Editing a nanobody against a DUF2489 domain protein

The target was a DUF2489 domain-containing protein from Rhodothermales: MDSVTERARRAESVAVAQAVLLGDLDAVRGAWGLSRLRHDWEAEDDPDFLFMSGVASETDGFPLGPERSHWHPSALARNDAELAEVIAWWDASVREACRRIVDRYGPTVLGPVAR

The starting nanobody, numbered sequentially along its chain: QVQLQESGGGLVQAGGSLRLSCAASGRTSSTYLVGWFRQAPGTEREFVAAIFLRSGFTYYADSVKGRFTISIDKAKNTVYLQMNSLKPEDTAVYYCAANGKPRHPYDYDYWGQGTQVTVSS

Co-folded model of the target and the binder:
Amino acid sequence: MDSVTERARRAESVAVAQAVLLGDLDAVRGAWGLSRLRHDWEAEDDPDFLFMSGVASETDGFPLGPERSHWHPSALARNDAELAEVIAWWDASVREACRRIVDRYGPTVLGPVAR
Amino acid sequence: QVQLQESGGGLVQAGGSLRLSCAASGRTSSTYLVGWFRQAPGTEREFVAAIFLRSGFTYYADSVKGRFTISIDKAKNTVYLQMNSLKPEDTAVYYCAANGKPRHPYDYDYWGQGTQVTVSS
């Protein structure tokens, strides 16, 4: 494994997980990000990252990126209301997995994230 | 409440195959994850495989990857574990388990009573 790639994946994964814990990124977008970051380093079979891949698969029908511009505004509004309910549904479990990811891969510091 | 009933266990020679079933009944609408676990005498229960029920996303313990396949028949509320290339070390009581609302990612709320799988050499 390329040590530069591993350090970059580790740093980015911790940043995504911290953003979820701080409320700067919702649980669904966080799960999508961590699902993509699992590959090609030691997190490939990490149970918390695998959980994120499961959540990403459960939520893969929502338009979260540039494809949103192809939706009518009223359809997008209904989709976003449904998405808010789905985020609330997954929030607690995704946040707990994020906490474990930060603890496992983050820098050796005590208590960097509240909650 | 969710009730889980395993079936399909039995005696099989090494290299053989078995298919386990986990039939779910009761209030299954909030169940999102089903897993298979196994326990050999004198050991702790260990994870085998899991499936997310909406998407069909699956994952496996390293010891069974490539040999076991978990799947779902949503119409029958039944999860299957297809076990191929069985080895004597796969001998165990196999349990299915289901998670309720996603409060904790690894807490399984409901468990079946188990079905014995014995692989002879």

All structures were computed, and every verdict on binding is a prediction drawn from a modelled interface, not a measurement.

The first candidate, F52Y, was built from the starting baseline and predicted to be the weaker binder. In CDR2, Phe52 had packed against the target's Phe51, Gly54, Glu58 and Trp90. Tyrosine added only a hydroxyl, yet the complex could no longer be modelled with confidence, leaving the cause unclear.

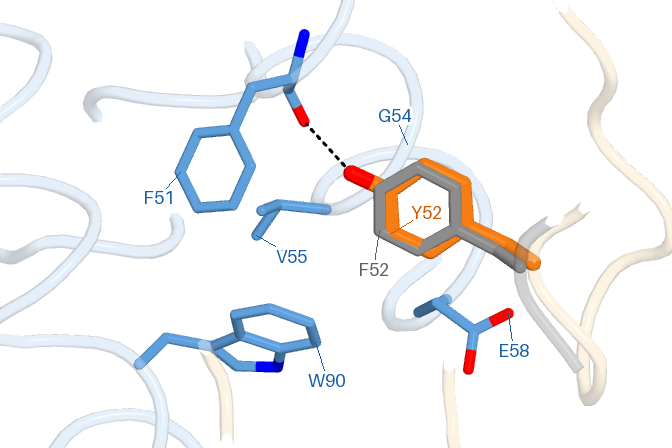
F52Y near target Phe51, Gly54, Glu58 and Trp90, with the old side chain gray, the new one orange and target residues blue. Throughout, dashed lines are the polar contacts of just the one model drawn; the text goes by what most predictions agree on, which may be fewer bonds.

N99L, set against the baseline, was a weaker binder in the model and had no reliable pose. Asn99 in CDR3 had made no steady contact with the target, so no lost contact explained this. A greasy leucine may have disturbed the loop's own shape.

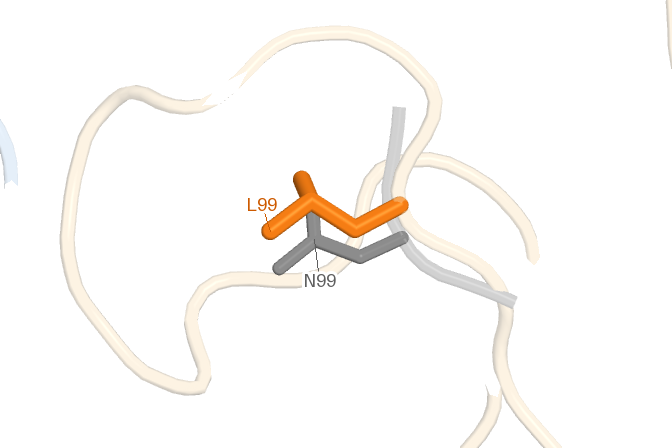
N99L, with no target residue close enough to be drawn.

Of the baseline and P102L, the better predicted binder was the baseline. Pro102 in CDR3 had rested on the target's Trp89 and Trp90, whereas the leucine variant found no convincing placement. Proline both stiffens a backbone and sits well against aromatic rings, and hydrophobicity alone was apparently no substitute.

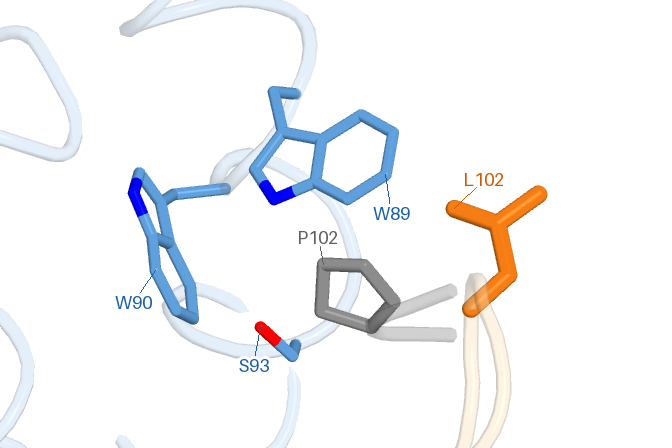
P102L laid onto the baseline pose, near target Trp89, Trp90 and Ser93.

The next candidate, S55A, was predicted to bind less well. Ser55 in CDR2 had touched the target's Ser57 and Glu58, hydrogen bonding to Glu58 through both backbone and side chain. Alanine lacks the hydroxyl, but without a dependable pose, that loss could not be separated from an effect on loop shape.

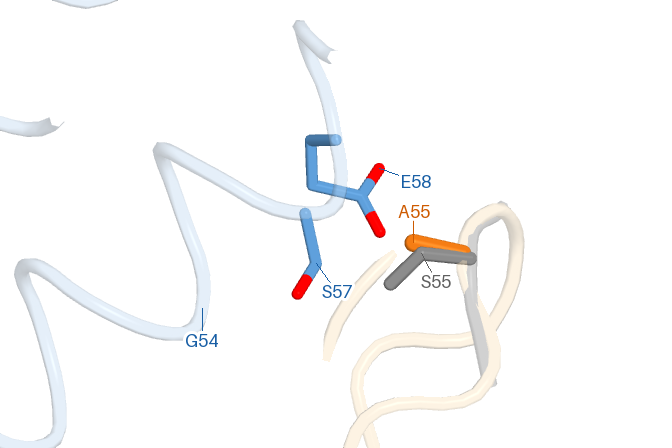
S55A laid onto the baseline pose, near target Gly54, Ser57 and Glu58.

S55L with P102Y, compared with the baseline, made a weaker predicted binder. Larger side chains replaced both the serine beside the target's Glu58 and the proline on its tryptophan pair. Crowding was plausible at either site, but the model gave no trustworthy arrangement, and neither edit could be singled out.

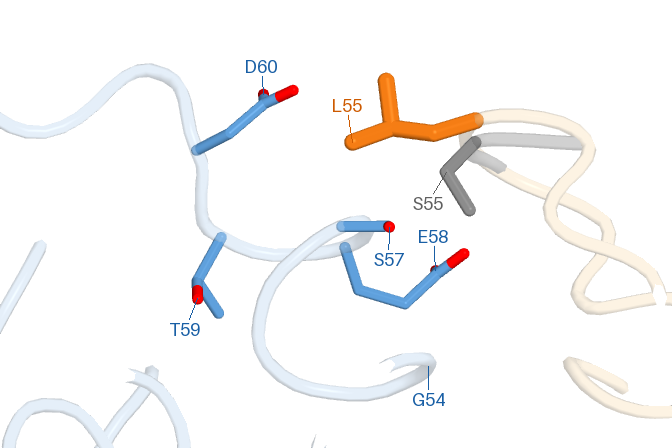
S55L laid onto the baseline pose, near target Ser57, Glu58 and Asp60.

Between the baseline and a candidate carrying R54K and F57N, the prediction favored the baseline. In CDR2, Arg54 had hydrogen bonded to the backbone of target Ser57 and Glu58, while Phe57 lay on target Ser53, Gly54 and Ser57. Lysine has fewer hydrogen bond donors than arginine, and asparagine has no broad ring. Either loss could have contributed to the uncertain pose.

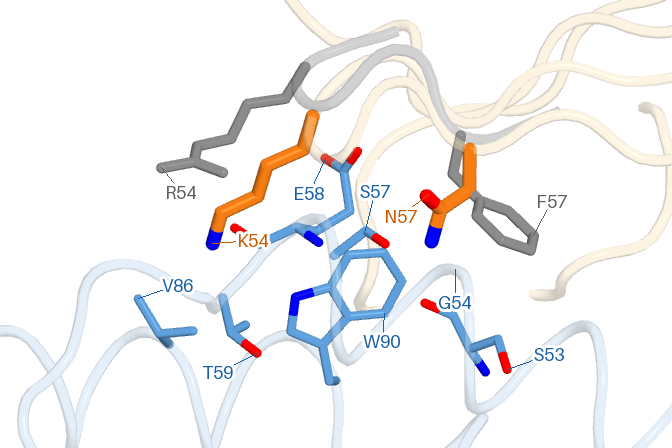
F57N and R54K laid onto the baseline pose, near target Ser53, Gly54, Ser57 and Glu58.

R54Y was then made from the baseline and came out as the weaker predicted binder, with no settled pose. Besides bonding to the target's backbone, Arg54 had packed on its acidic Glu58. A neutral, rigid tyrosine probably could not reproduce that combination of reach, positive charge and hydrogen bonding.

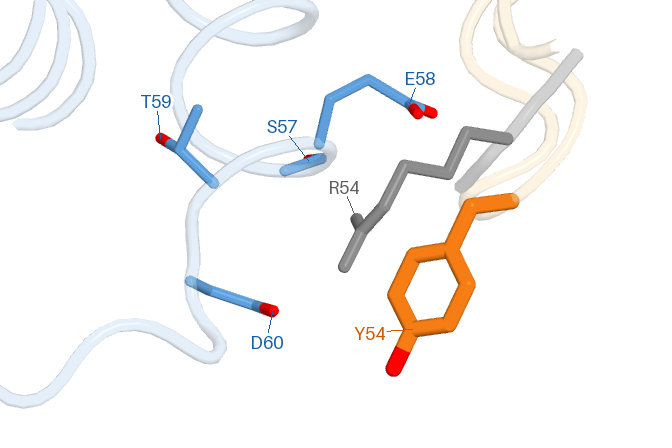
R54Y near target Ser57, Glu58, Thr59 and Asp60.

F57N with P102N, set against the baseline, was expected to bind more weakly. Small polar amides replaced one ring lying on the target's helix around Gly54 and another lying on its tryptophans. The candidate could not be placed confidently. Lost nonpolar packing was a reasonable inference, though each edit's share was unknown.

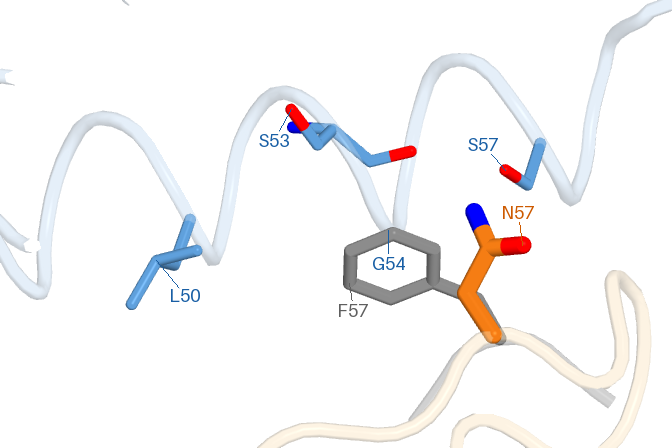
F57N laid onto the baseline pose, near target Leu50, Ser53, Gly54 and Ser57.

Of the baseline and F52R, the baseline was the stronger binder in the model. Arginine might have paired with the target's Glu58, but no reliable pose emerged. Phe52 had also touched target Phe51, Gly54 and Trp90, a largely nonpolar setting that probably suited a ring better than a charge.

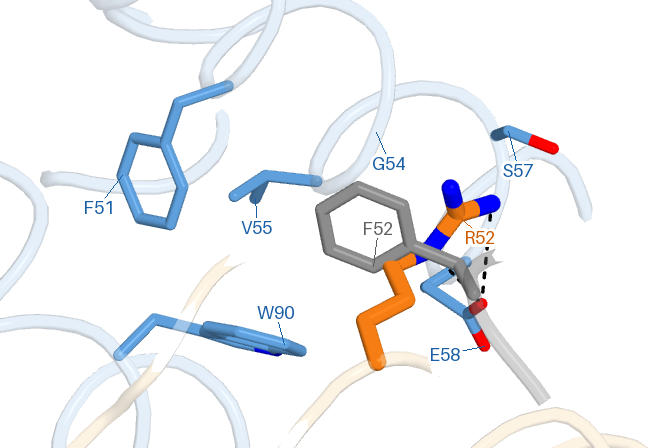
F52R near target Phe51, Gly54, Glu58 and Trp90.

A candidate combining F52Y and S55G was built from the baseline and predicted to be a far stronger binder. Tyr52 packed on the target's Gly54 and Glu58, without the old contacts to Phe51 and Trp90. Gly55 gave up serine's side-chain bond but made backbone hydrogen bonds to both Ser57 and Glu58 of the target. The binder's Phe57 gained a backbone bond to target Ser57, while its Tyr106 stopped packing on target Arg100.

Glycine permits backbone angles that other residues resist, so it may have let CDR2 settle against the helix. F52Y alone had fared worse and S55G was never tried alone, so the gain belonged to the pair. Both edits were carried into the new baseline.

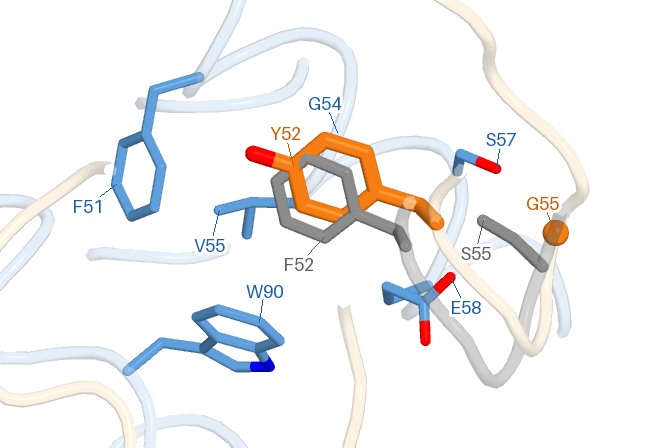
F52Y and S55G near target Gly54, Ser57, Glu58 and Trp90.

S30G, set against this baseline, was an equivalent binder by prediction. Ser30 in CDR1 had packed on the target's Trp89, which glycine only grazed. That contact seemed to be worth little, and the baseline kept its serine.

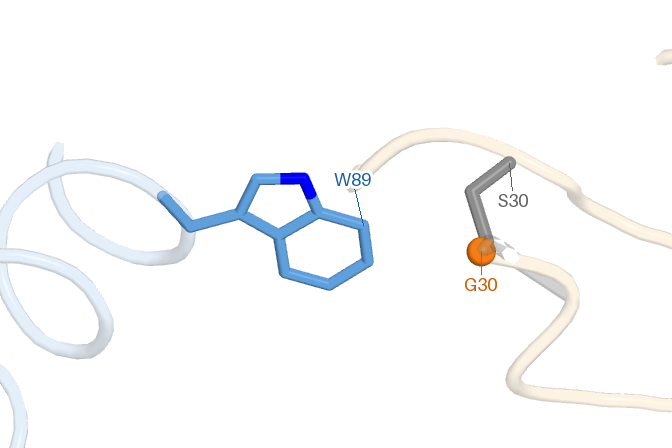
S30G near target Trp89.

Between the baseline and P102Y, the model preferred the baseline. Tyr102 packed on the target's Phe51 and made a backbone hydrogen bond to its Ser93, and the binder's Tyr32 gained contact with target Trp89. However, proline's packing on Trp89 and Trp90 was gone. The new contacts apparently did not make up for that fit or for proline's rigidity.

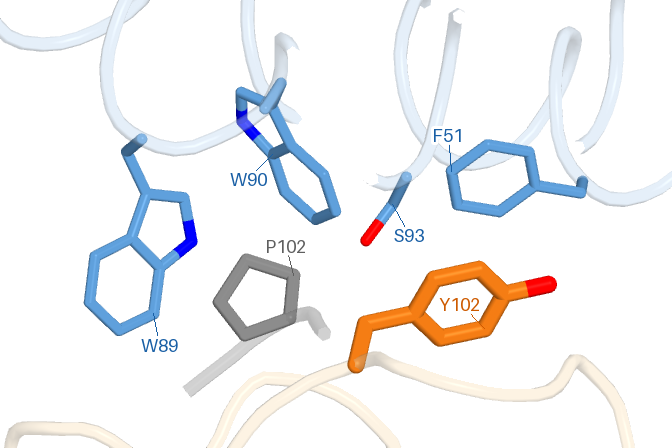
P102Y near target Phe51, Trp89, Trp90 and Ser93.

L53F and G56A were made together, giving a far weaker predicted binder with no credible pose. In CDR2, Leu53 had only brushed the target's Glu58, while the backbone of Gly56 had hydrogen bonded to its Ser57. Alanine may have strained the turn, or phenylalanine may have crowded it; the pair could not distinguish these.

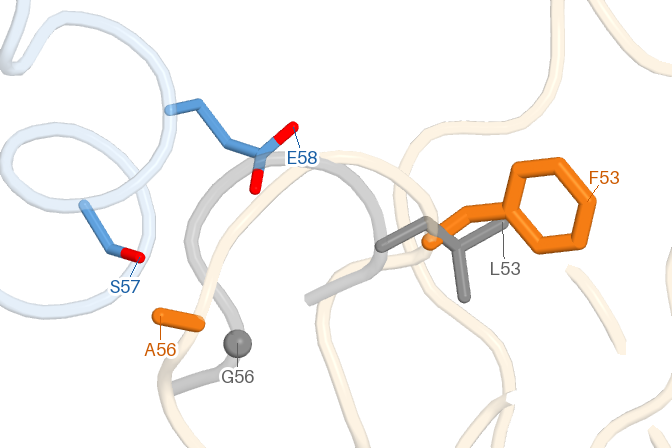
G56A and L53F laid onto the baseline pose, near target Ser57 and Glu58.

Y32V, compared with the baseline, was a much stronger binder in the model. Tyr32 in CDR1 had packed on the target's Trp90, and the smaller valine touched both Trp90 and Glu58. The binder's Phe57 gained packing on target Ser57, and its Pro105 moved from target Phe51 to Pro47 and Leu50. Binder Pro102 lost contact with target Trp89, as did binder Tyr106 with target Pro47. Such widespread shifts suggested that trimming a bulky ring let the nanobody seat itself differently. Val32 joined the baseline.

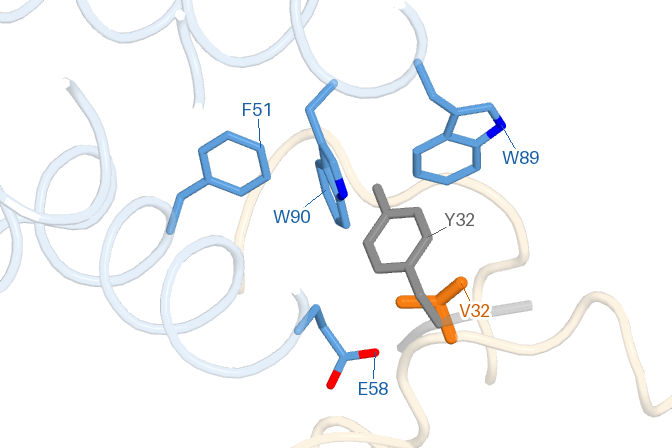
Y32V near target Phe51, Glu58, Trp89 and Trp90.

Of the baseline and V32P, the baseline was by far the better predicted binder. Pro32 kept the target's Trp90 but lost Glu58, and the binder's Phe57 and Pro105 stopped packing on target Ser57 and Leu50, respectively. Binder Pro102 gained a backbone bond to target Ser93, and Tyr106 returned to target Pro47. Small size was evidently not enough, perhaps because proline constrained CDR1 and lacked valine's branched shape.

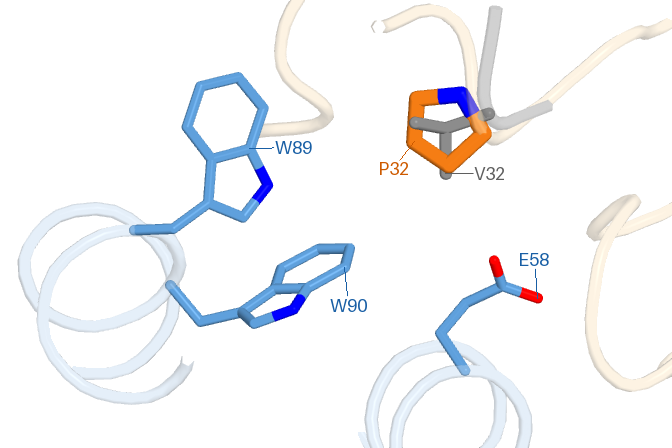
V32P near target Glu58, Trp89 and Trp90.

Y59R was built from the baseline and predicted to bind much more weakly. Tyr59 in CDR2 had packed on the target's Leu50, and with arginine there the model found no dependable pose. A flexible, charged side chain was probably a poor cover for that hydrophobic spot.

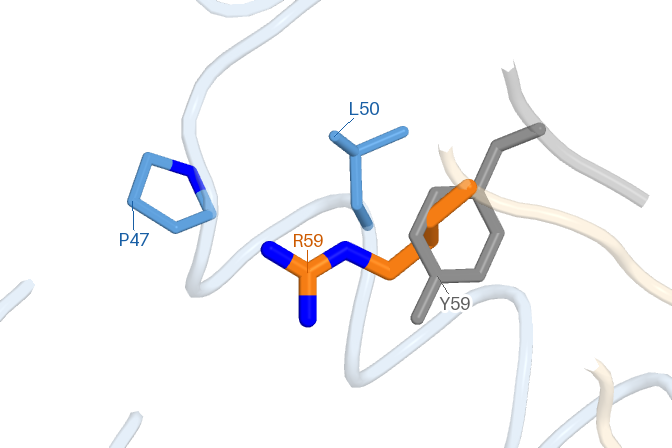
Y59R near target Pro47 and Leu50.

F57N with K101M, set against the baseline, was a far weaker predicted binder and could not be positioned reliably. Phe57 had spanned the target's Leu50, Ser53, Gly54 and Ser57, and Lys101 in CDR3 had lain on its Trp89. Asparagine gave up the ring, and methionine gave up a charge that can interact favorably with tryptophan. Every candidate containing F57N had lost ground, but always alongside another edit.

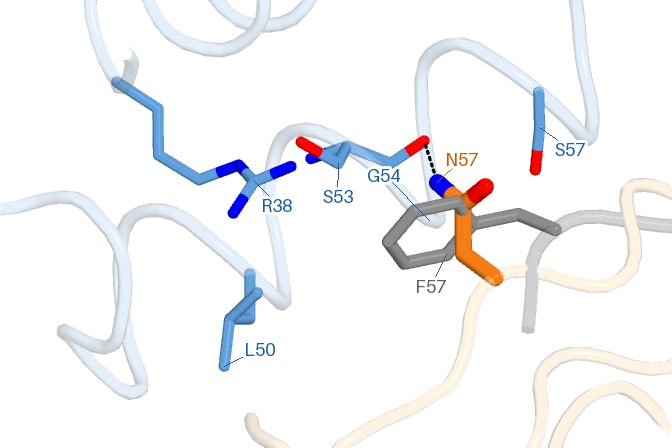
F57N near target Leu50, Ser53, Gly54 and Ser57.

Between the baseline and P105L, the stronger predicted binder was the baseline. Pro105 in CDR3 had touched the target's Pro47 and Leu50. Leucine retained only Leu50, and the binder's Phe57 lost its packing on target Ser57. The compact proline ring seemed to fit this patch better than a longer side chain.

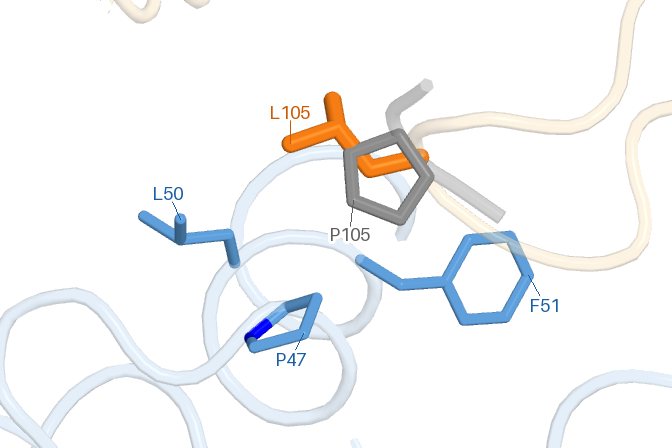
P105L near target Pro47, Leu50 and Phe51.

G100P was made from the baseline and predicted to bind neither more nor less strongly. Glycine and proline at this CDR3 position both made only glancing contact with the target's Trp89. The loop appeared to tolerate stiffening without benefiting, and Gly100 stayed.

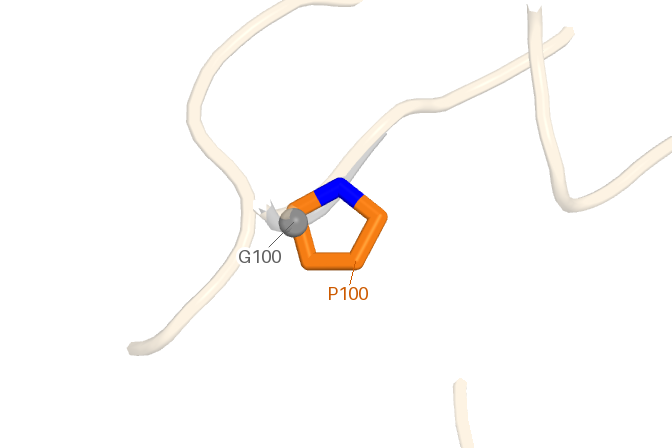
G100P, with no target residue close enough to be drawn.

The best design overall carried Y32V, F52Y and S55G. It had a confidently modelled interface and was predicted to bind far more strongly than the start.

Its sequence was: QVQLQESGGGLVQAGGSLRLSCAASGRTSSTVLVGWFRQAPGTEREFVAAIYLRGGFTYYADSVKGRFTISIDKAKNTVYLQMNSLKPEDTAVYYCAANGKPRHPYDYDYWGQGTQVTVSS

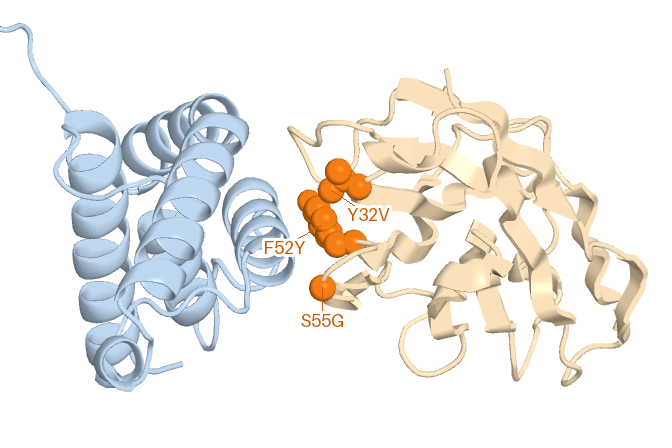
The whole final complex, with the target pale blue, the binder pale orange and the side chains that differ from the start as orange spheres.

For this target, the predictions favored a CDR2 lying close along the helix from Leu50 to Glu58. On the binder, that meant Tyr52 paired with Gly55, whose backbone bonded to target Ser57 and Glu58, and Arg54 reaching the backbone of target Glu58 and Asp60. Aromatic rings at binder positions 57 and 59 covered target Leu50 and its neighbors, though only position 59 was tested alone.

Elsewhere, the predictions favored compact nonpolar side chains on the binder: Val32 against target Glu58 and Trp90, Pro102 against Trp90, and Pro105 against Pro47 and Leu50. Binder Lys101 rested on target Trp89, but its contribution was never isolated. Binder Asp62 remained near the like charge of target Asp45, a possible repulsion that went untested.

The predictions argued against arginine at binder positions 52 and 59, tyrosine at 54, proline at 32, leucine at 99, and larger replacements for Pro102 or Pro105. They also disfavored alanine at 55 and the combined enlargement of 53 and 56, while the edits at 30 and 100 made little difference. Both large predicted gains included a smaller side chain, suggesting that this surface rewarded a close fit more than added bulk.